# A nanobody against the acidic surface of HicB

How does a protein hold on to a surface crowded with negative charge? Carboxylates are comfortable in water, and a binder that covers them must replace the partners it takes away. Our site, on a bacterial type II toxin-antitoxin system HicB family antitoxin, mixes these acids with nonpolar side chains and exposed backbone, each with its own chemical demands.

Here is the target: MLEPDRYTYHVKWSEEDEEYVALCAKFPSLSWLDESPEVALHGIRRLVADVVADLEANDEVIPKPIAVR

And here is the starting nanobody: QVQLVESGGGLVQAGGSLRLSCAASGSTGNFYRMGWYRQAPGKERELVAAIRDDGRIKYADSVKGRFTISRDNAKNTVYLQMNSLKPEDTAVYYCNFRQRVWERLSFTYEYYWGKGTPVTVSS

Predicted complex (target, then binder):
Amino acid sequence: MLEPDRYTYHVKWSEEDEEYVALCAKFPSLSWLDESPEVALHGIRRLVADVVADLEANDEVIPKPIAVR
Amino acid sequence: QVQLVESGGGLVQAGGSLRLSCAASGSTGNFYRMGWYRQAPGKERELVAAIRDDGRIKYADSVKGRFTISRDNAKNTVYLQMNSLKPEDTAVYYCNFRQRVWERLSFTYEYYWGKGTPVTVSS
């Protein structure tokens, strides 16, 4: 079972967006913006979970977290 | 193509009130953040107020207690009720809408700006 907590996430302040940007290393085209860094992190985790579910439903390759074989 | 139309600006005496409106047309999605910015001559554009789809609201310190932001999601419209206006509130007010665009494996953000509505507060 792949869980969103096993991916590597980064949260940083974006001066241009005036919000925190949460990113996931294995899904570089995904991001979540929020004024709260905690909400941004929760948002990117949920977005990654939705993308993983879509990939699985279509029998496509799912990027692996570092610790998963 | 999304277009934003502001209304409600004008000339008002100090201490008076104005209500700004901004409506989006051509939208096929939901806006997660709607807001108002203002720019006075010779100054940088500054955030006045923002309201998110989850109900969170942010105000600039200079307007807290005097301005109220609200939104009507059915009409894709944001409002700014401006009470107890001061000459310092004189500026062009711009609405700004932010939208998330999910294209299956990529997730991007679209920012839309109105053309601006002038507000002048005379003393």
């Amino acid at each position: 079972m792949l869980e969103p907590d096993r991916y590597t996430y980064h949260v940083k302040w974006s001066e241009e967006d005036e919000e925190y940007v949460a990113l996931c290393a294995k899904f570089p085209s995904l991001s979540w913006l929020d004024e709260s860094p905690e909400v941004a992190l929760h948002g990117i985790r949920r977005l990654v979970a939705d993308v993983v579910a879509d990939l699985e439903a279509n029998d496509e390759v799912i990027p692996k977290p570092i610790a998963v074989r | 193509q999304v277009q934003l139309v502001e209304s409600g600006g004008g000339l008002v005496q100090a201490g008076g009130s104005l209500r700004l409106s901004c409506a989006a047309s051509g939208s096929t999605g939901n806006f997660y953040r709607m807001g108002w910015y203002r720019q006075a001559p010779g100054k940088e554009r500054e955030l006045v107020a923002a309201i998110r789809d989850d109900g969170r609201i942010k105000y600039a310190d200079s307007v807290k207690g005097r301005f109220t932001i609200s939104r009507d999601n059915a009409k894709n419209t944001v409002y700014l009720q401006m009470n107890s206006l001061k000459p310092e509130d004189t500026a062009v007010y711009y609405c700004n809408f932010r939208q998330r665009v999910w294209e299956r494996l990529s997730f991007t953000y679209e920012y839309y700006w109105g053309k601006g509505t002038p507000v002048t507060v005379s003393s």

Every structure and binding effect we discuss is inferred by computation, not observed in an experiment. Numbering runs sequentially along each chain, without an antibody scheme. Each trial makes a substitution in the binder and compares it with the running best, initially the starting nanobody.

## CDR3, from the helical patch to the acidic loop

We begin in the binder's CDR3 with W102→M, and predicted binding is essentially unchanged. The tryptophan rests against target L47 and D50, while methionine reaches only L47. A flexible nonpolar chain apparently serves about as well as the large ring, and the running best keeps W102.

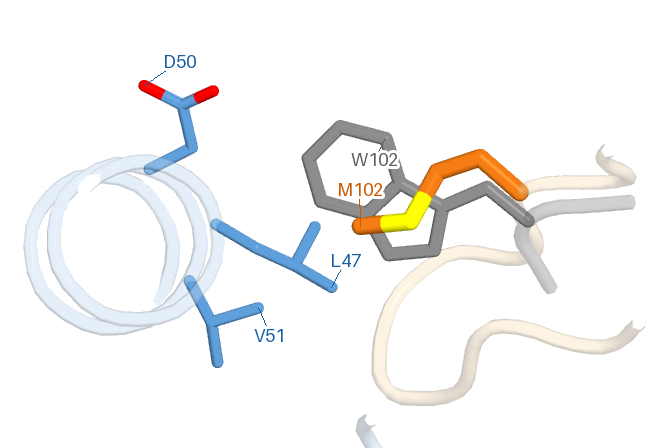
W102→M near target L47, D50 and V51, with the old side chain gray, the new one orange and target residues blue. These views use one predicted model apiece and draw its polar contacts as dashes; a bond that most other predictions lack is treated as absent in the text.

Farther along CDR3 comes Y111→R. Predicted binding is improved, and R111 enters the running best. The tyrosine lies against target D17 and hydrogen-bonds to it; arginine makes a salt bridge, a natural match for an exposed acid. Elsewhere, the backbone of binder F107 gains hydrogen bonds to target S31, while binder R33 loses its salt bridge to target E19 and binder Y109 its bond to the S31 backbone. The benefit may therefore involve how the whole loop sits.

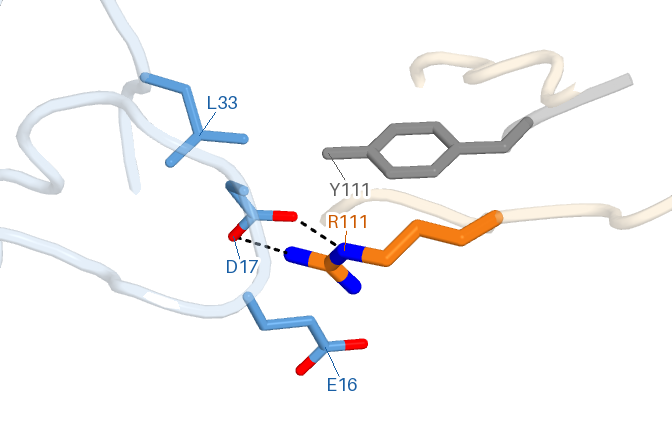
Y111→R with target E16, D17 and L33.

With E103→D, also in CDR3, predicted binding is about unchanged. Neither acid makes a lasting contact with the target, so shortening the chain presumably matters little. Binder R33 regains its salt bridge to target E19, to no evident advantage, and E103 stays.

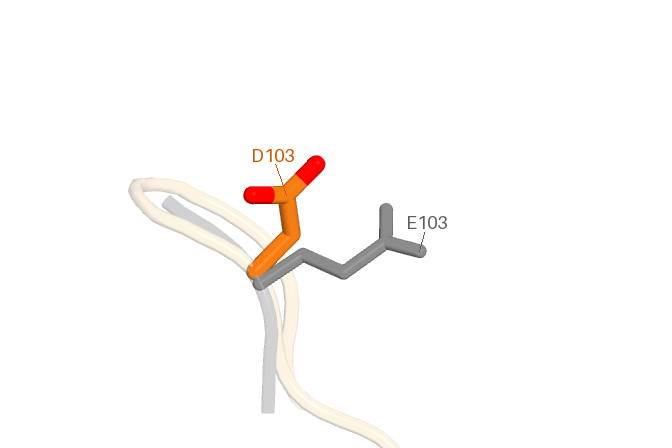
E103→D, with no target residue close enough to be drawn.

Next door we try R104→K, and predicted binding is sharply reduced. The arginine lies along target D54 and forms salt bridges with both D54 and E60. With lysine, the complex cannot be modelled reliably. The charge is the same, so the likely difference is arginine's broad guanidinium group, which can span neighbouring carboxylates more readily than lysine's compact tip. We keep R104.

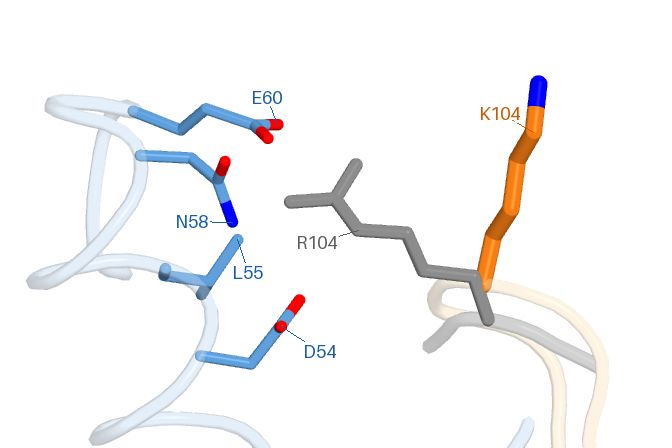
R104→K with target D54, L55, N58 and E60.

## CDR2 at the rim

Moving to CDR2, K58→Q gives reduced predicted binding, so the lysine remains. Both residues only graze target E35, and the one contact lost is elsewhere, from the backbone of binder F107 to target S31. The local contacts do not explain this result, although removing a positive charge near an acidic surface could weaken longer-range attraction.

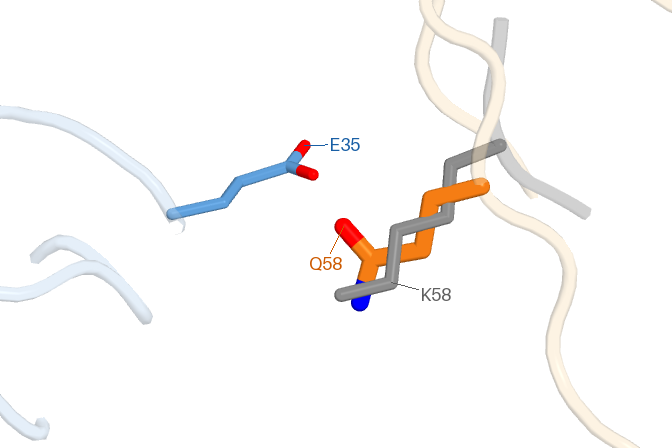
K58→Q beside target E35.

## CDR3 along the target's backbone and nonpolar patch

Back in CDR3, the substitution is R111→K, and predicted binding is reduced. Lysine keeps the salt bridge to target D17, but the backbone of binder F107 loses its hydrogen bonds to target S31. Those bonds appear with arginine at 111 and with neither tyrosine nor lysine, which suggests that arginine helps position the loop as well as supplying charge. R111 stays.

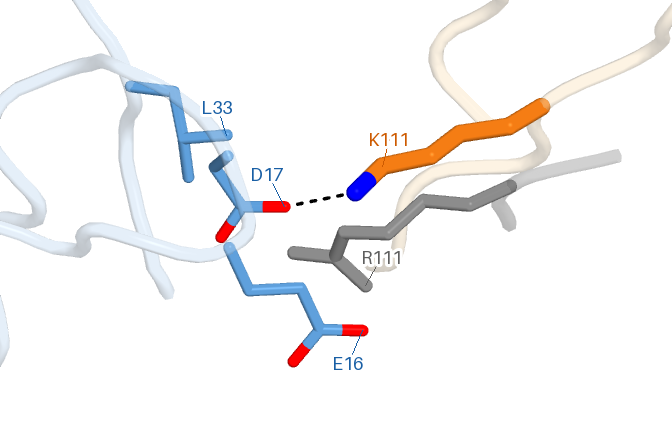
R111→K with target E16, D17 and L33.

What about F107→W? Predicted binding is reduced. Binder F107 sets its ring against target W32 and L47, while its backbone pairs with that of target S29 and S31. Tryptophan keeps the nonpolar contacts and the S29 bond but loses the bonding to S31. The larger ring probably nudges the backbone out of alignment, and we retain phenylalanine.

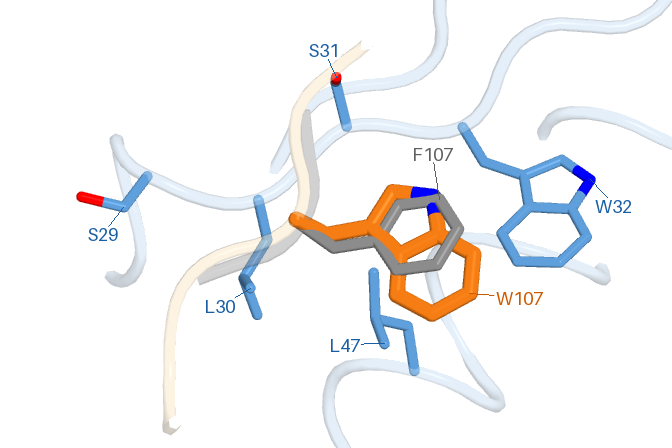
F107→W with target S29, L30, S31, W32 and L47.

For L105→G, the reduction in predicted binding is large. This CDR3 leucine nestles against L55 on a target helix, and the glycine variant yields no dependable bound structure. Glycine both removes the nonpolar side chain and loosens the backbone; either could be responsible. L105 is kept.

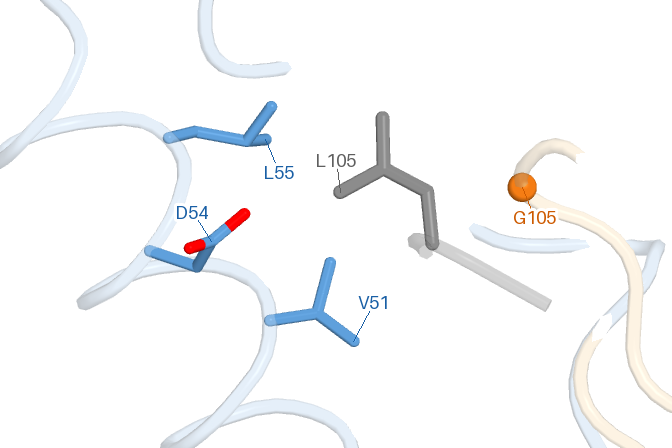
L105→G with target V51, D54 and L55.

Now Y109→R, still in CDR3, and predicted binding is greatly reduced. The tyrosine covers target W32 and L33 and hydrogen-bonds to the L33 backbone. With arginine, the binder's placement becomes uncertain. The target is acidic overall, but this spot is nonpolar and probably a poor home for a charge. The tyrosine remains.

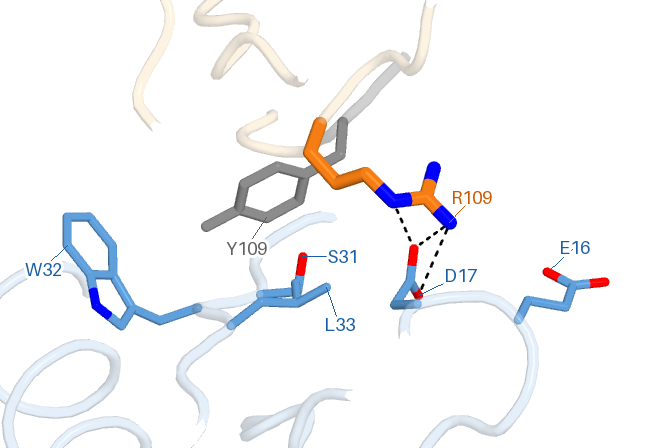
Y109→R with target E16, D17, S31, W32 and L33.

## Around target D17, E19 and S31

At the base of CDR3 we make R98→N. Predicted binding is improved, and N98 joins R111 in the running best. The arginine lies against target D17, bonds to its backbone and forms a salt bridge with target E19. Asparagine simply hydrogen-bonds to D17.

Why would giving up a salt bridge help? In CDR1, binder Y32 now settles against target E19 and L33, and binder R33 bonds to the target D17 backbone. The shorter side chain plausibly lets CDR1 come closer, outweighing both the lost bridge and a lost bond from the backbone of binder F107 to target S31.

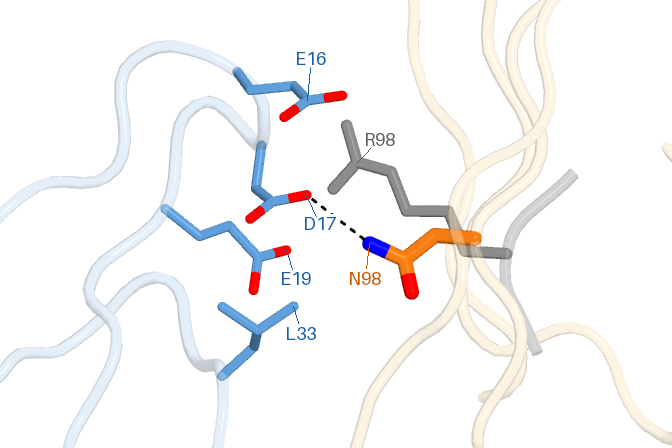
R98→N with target E16, D17, E19 and L33.

The CDR3 substitution T108→D leaves predicted binding much reduced, and T108 stays. Threonine only skims target S29 and S31, whereas aspartate gains a hydrogen bond to S31. However, binder Y32 loses its packing against target E19. That loss, or the added negative charge, may contribute, but the contacts give no clear account of so large an effect.

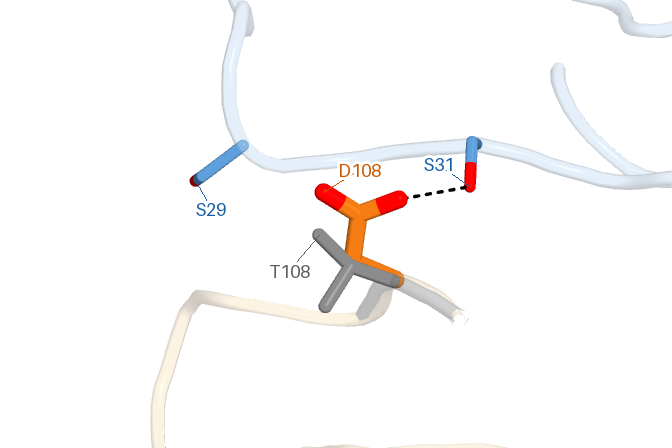
T108→D beside target S29 and S31.

In CDR1, Y32→F strongly reduces predicted binding. The binder's tyrosine hydrogen-bonds to target E19 and leans on both E19 and L33. Phenylalanine, lacking only the hydroxyl, keeps L33 but loses E19 entirely, and a new bond from binder K58 to the target E18 backbone does not compensate. The hydroxyl seems to be what makes a ring welcome beside this carboxylate. We keep Y32.

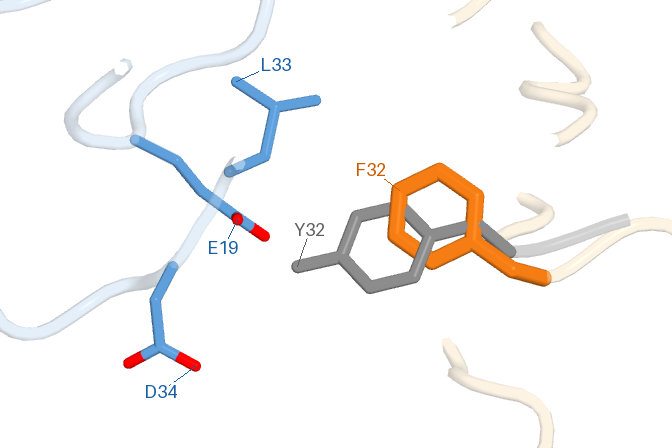
Y32→F with target E19, L33 and D34.

## The middle of CDR3

We turn to Y109→P, for which predicted binding is severely reduced. No trustworthy complex emerges, so Y109 stays. Proline constrains the backbone, and like arginine it offers no aromatic ring to lay over target W32 and L33. Together, these variants suggest that tyrosine's ring, perhaps with its bond to the L33 backbone, is hard to replace.

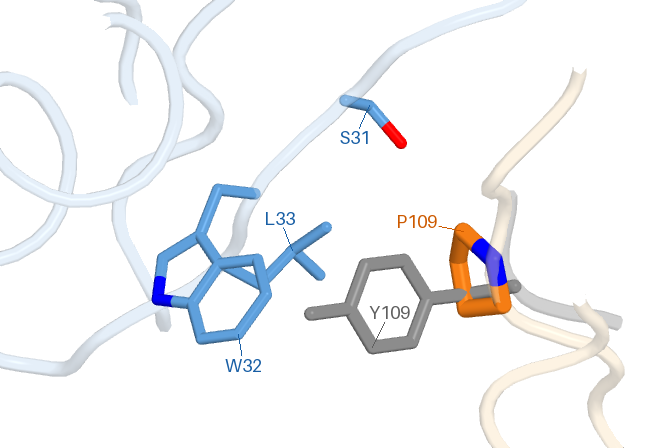
Y109→P with target S31, W32 and L33.

With S106→G, predicted binding is heavily reduced. The binder's serine hydrogen-bonds to the backbone of target S29, and with glycine the modelled binding mode is unreliable. Even this small side chain may help secure the loop, or glycine may make the loop too flexible. S106 is retained.

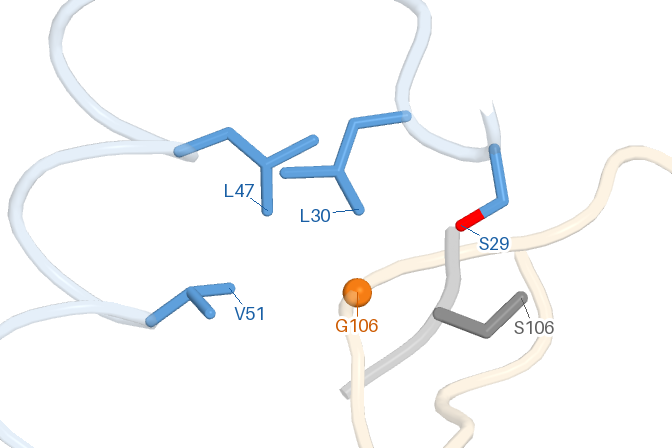
S106→G with target S29, L30, L47 and V51.

R104→K is now tried with N98 in place, and predicted binding is again sharply reduced. Arginine still bridges target D54 and E60, while lysine again gives no credible bound arrangement. The preference for guanidinium appears to hold in both backgrounds, and R104 stays.

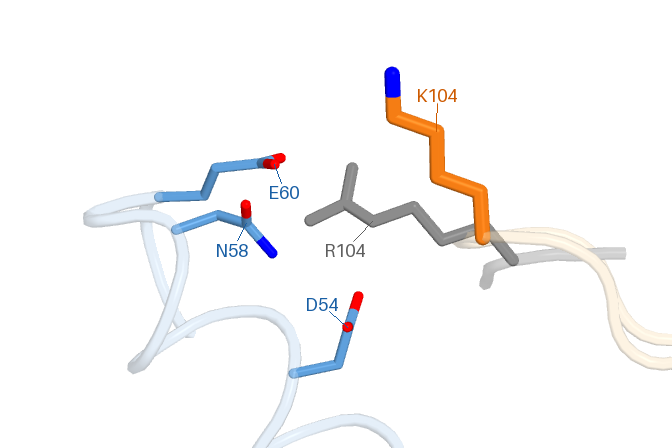
R104→K with target D54, N58 and E60.

## The base of CDR3 and neighbouring CDR1

Next is N98→I. Predicted binding is improved, and I98 replaces N98 in the running best. Asparagine's hydrogen bond to target D17 gives way to packing against D17 and target L33. Binder K58 gains a bond to the target E18 backbone, while binder R56 loses its salt bridge to target D34 and binder R111 its packing against target E16. Across arginine, asparagine and isoleucine, the best inference is that this position favors a compact side chain, preferably one with a nonpolar surface to meet L33.

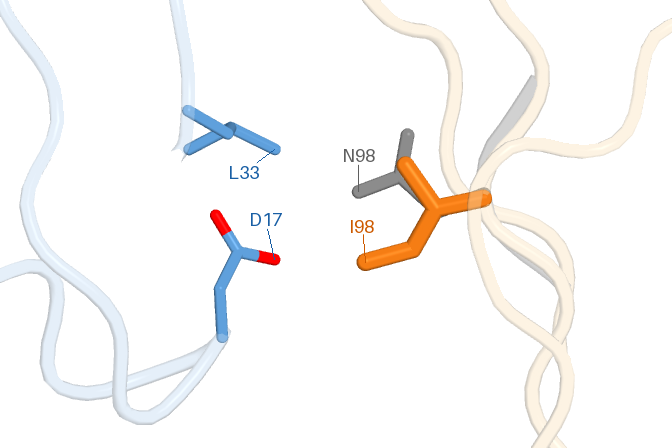
N98→I with target D17 and L33.

When we make Y32→S in CDR1, predicted binding is reduced, so tyrosine stays. Serine has a hydroxyl but holds no lasting contact with target E19 or L33. Binder R33 now lies against target E19, and binder R52 and R56 gain salt bridges to target E19 and D34 respectively, while binder K58 loses its bond to target E18. These gains may cushion the loss. Read alongside phenylalanine, serine suggests that the position needs ring and hydroxyl together.

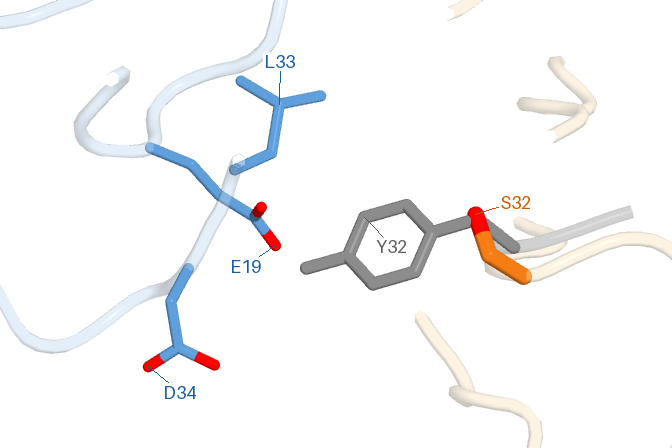
Y32→S with target E19, L33 and D34.

## CDR3 beside target S29 and S31

We try T108→D with I98 present, and predicted binding is essentially unchanged. Aspartate again turns a glancing contact into a hydrogen bond with target S31, but here binder Y32 keeps its packing. The backgrounds differ only at 98, so isoleucine may make the interface more tolerant. In neither does the added bond bring a predicted gain, and T108 remains.

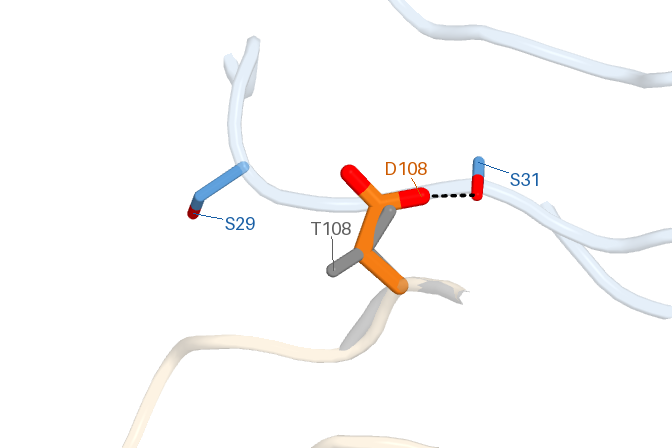
T108→D, in the I98 background, beside target S29 and S31.

T108→S also leaves predicted binding about unchanged. Serine brushes target S29 and S31 just as threonine does, so the methyl group seems to contribute little. The running best keeps threonine.

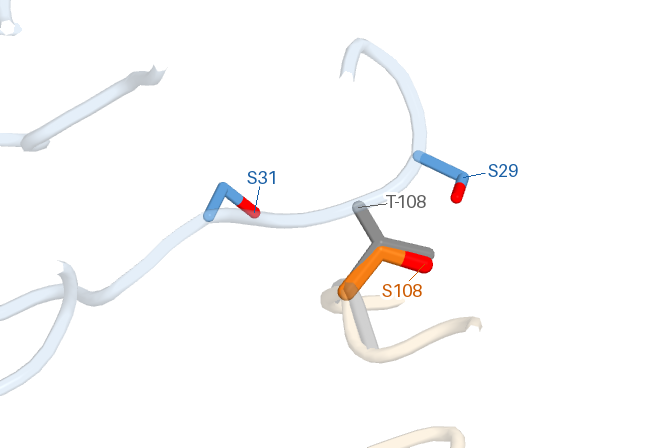
T108→S beside target S29 and S31.

## What this target wants

The overall best design carries R98→I/Y111→R. Its predicted binding is greatly improved over the start, and its interface is modelled with confidence.

Here is its sequence: QVQLVESGGGLVQAGGSLRLSCAASGSTGNFYRMGWYRQAPGKERELVAAIRDDGRIKYADSVKGRFTISRDNAKNTVYLQMNSLKPEDTAVYYCNFIQRVWERLSFTYERYWGKGTPVTVSS

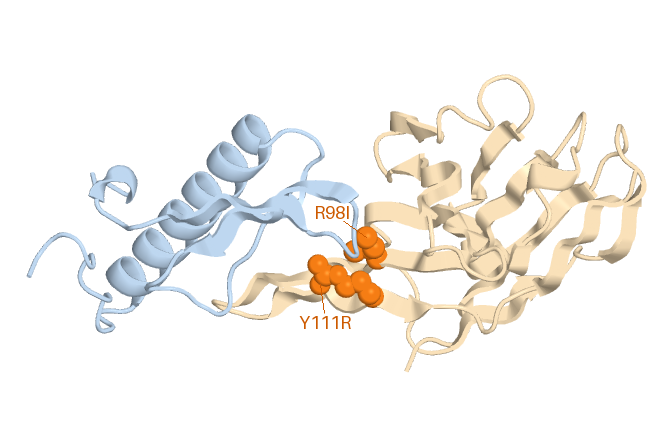
The whole final complex, with the target pale blue, the binder pale orange and the substituted side chains I98 and R111 as orange spheres.

The predictions favor a CDR3 with arginines on either side of a largely nonpolar stretch. Binder R104 meets target D54 and E60, and binder R111 meets target D17. Between them, the binder wants leucine at 105 against target L55, serine at 106 bonding to the target S29 backbone, phenylalanine at 107 against target W32 and L47 with its backbone paired to S29 and S31, and tyrosine at 109 over target W32 and L33.

Near target D17, E19 and L33, the predictions favor compact, nonpolar isoleucine at binder position 98 and tyrosine at binder position 32. Binder K58 is worth keeping at the rim. Binder positions 102, 103 and 108 tolerate conservative substitutions, though the effect of an acid at 108 depends on the background.

The predictions argue against lysine in place of either CDR3 arginine, glycine at 105 or 106, a larger ring at 107, and the loss of either tyrosine. Above all, they argue against adding positive charge merely because the target is acidic: where the binder meets target L33, a well-fitting uncharged side chain is favored.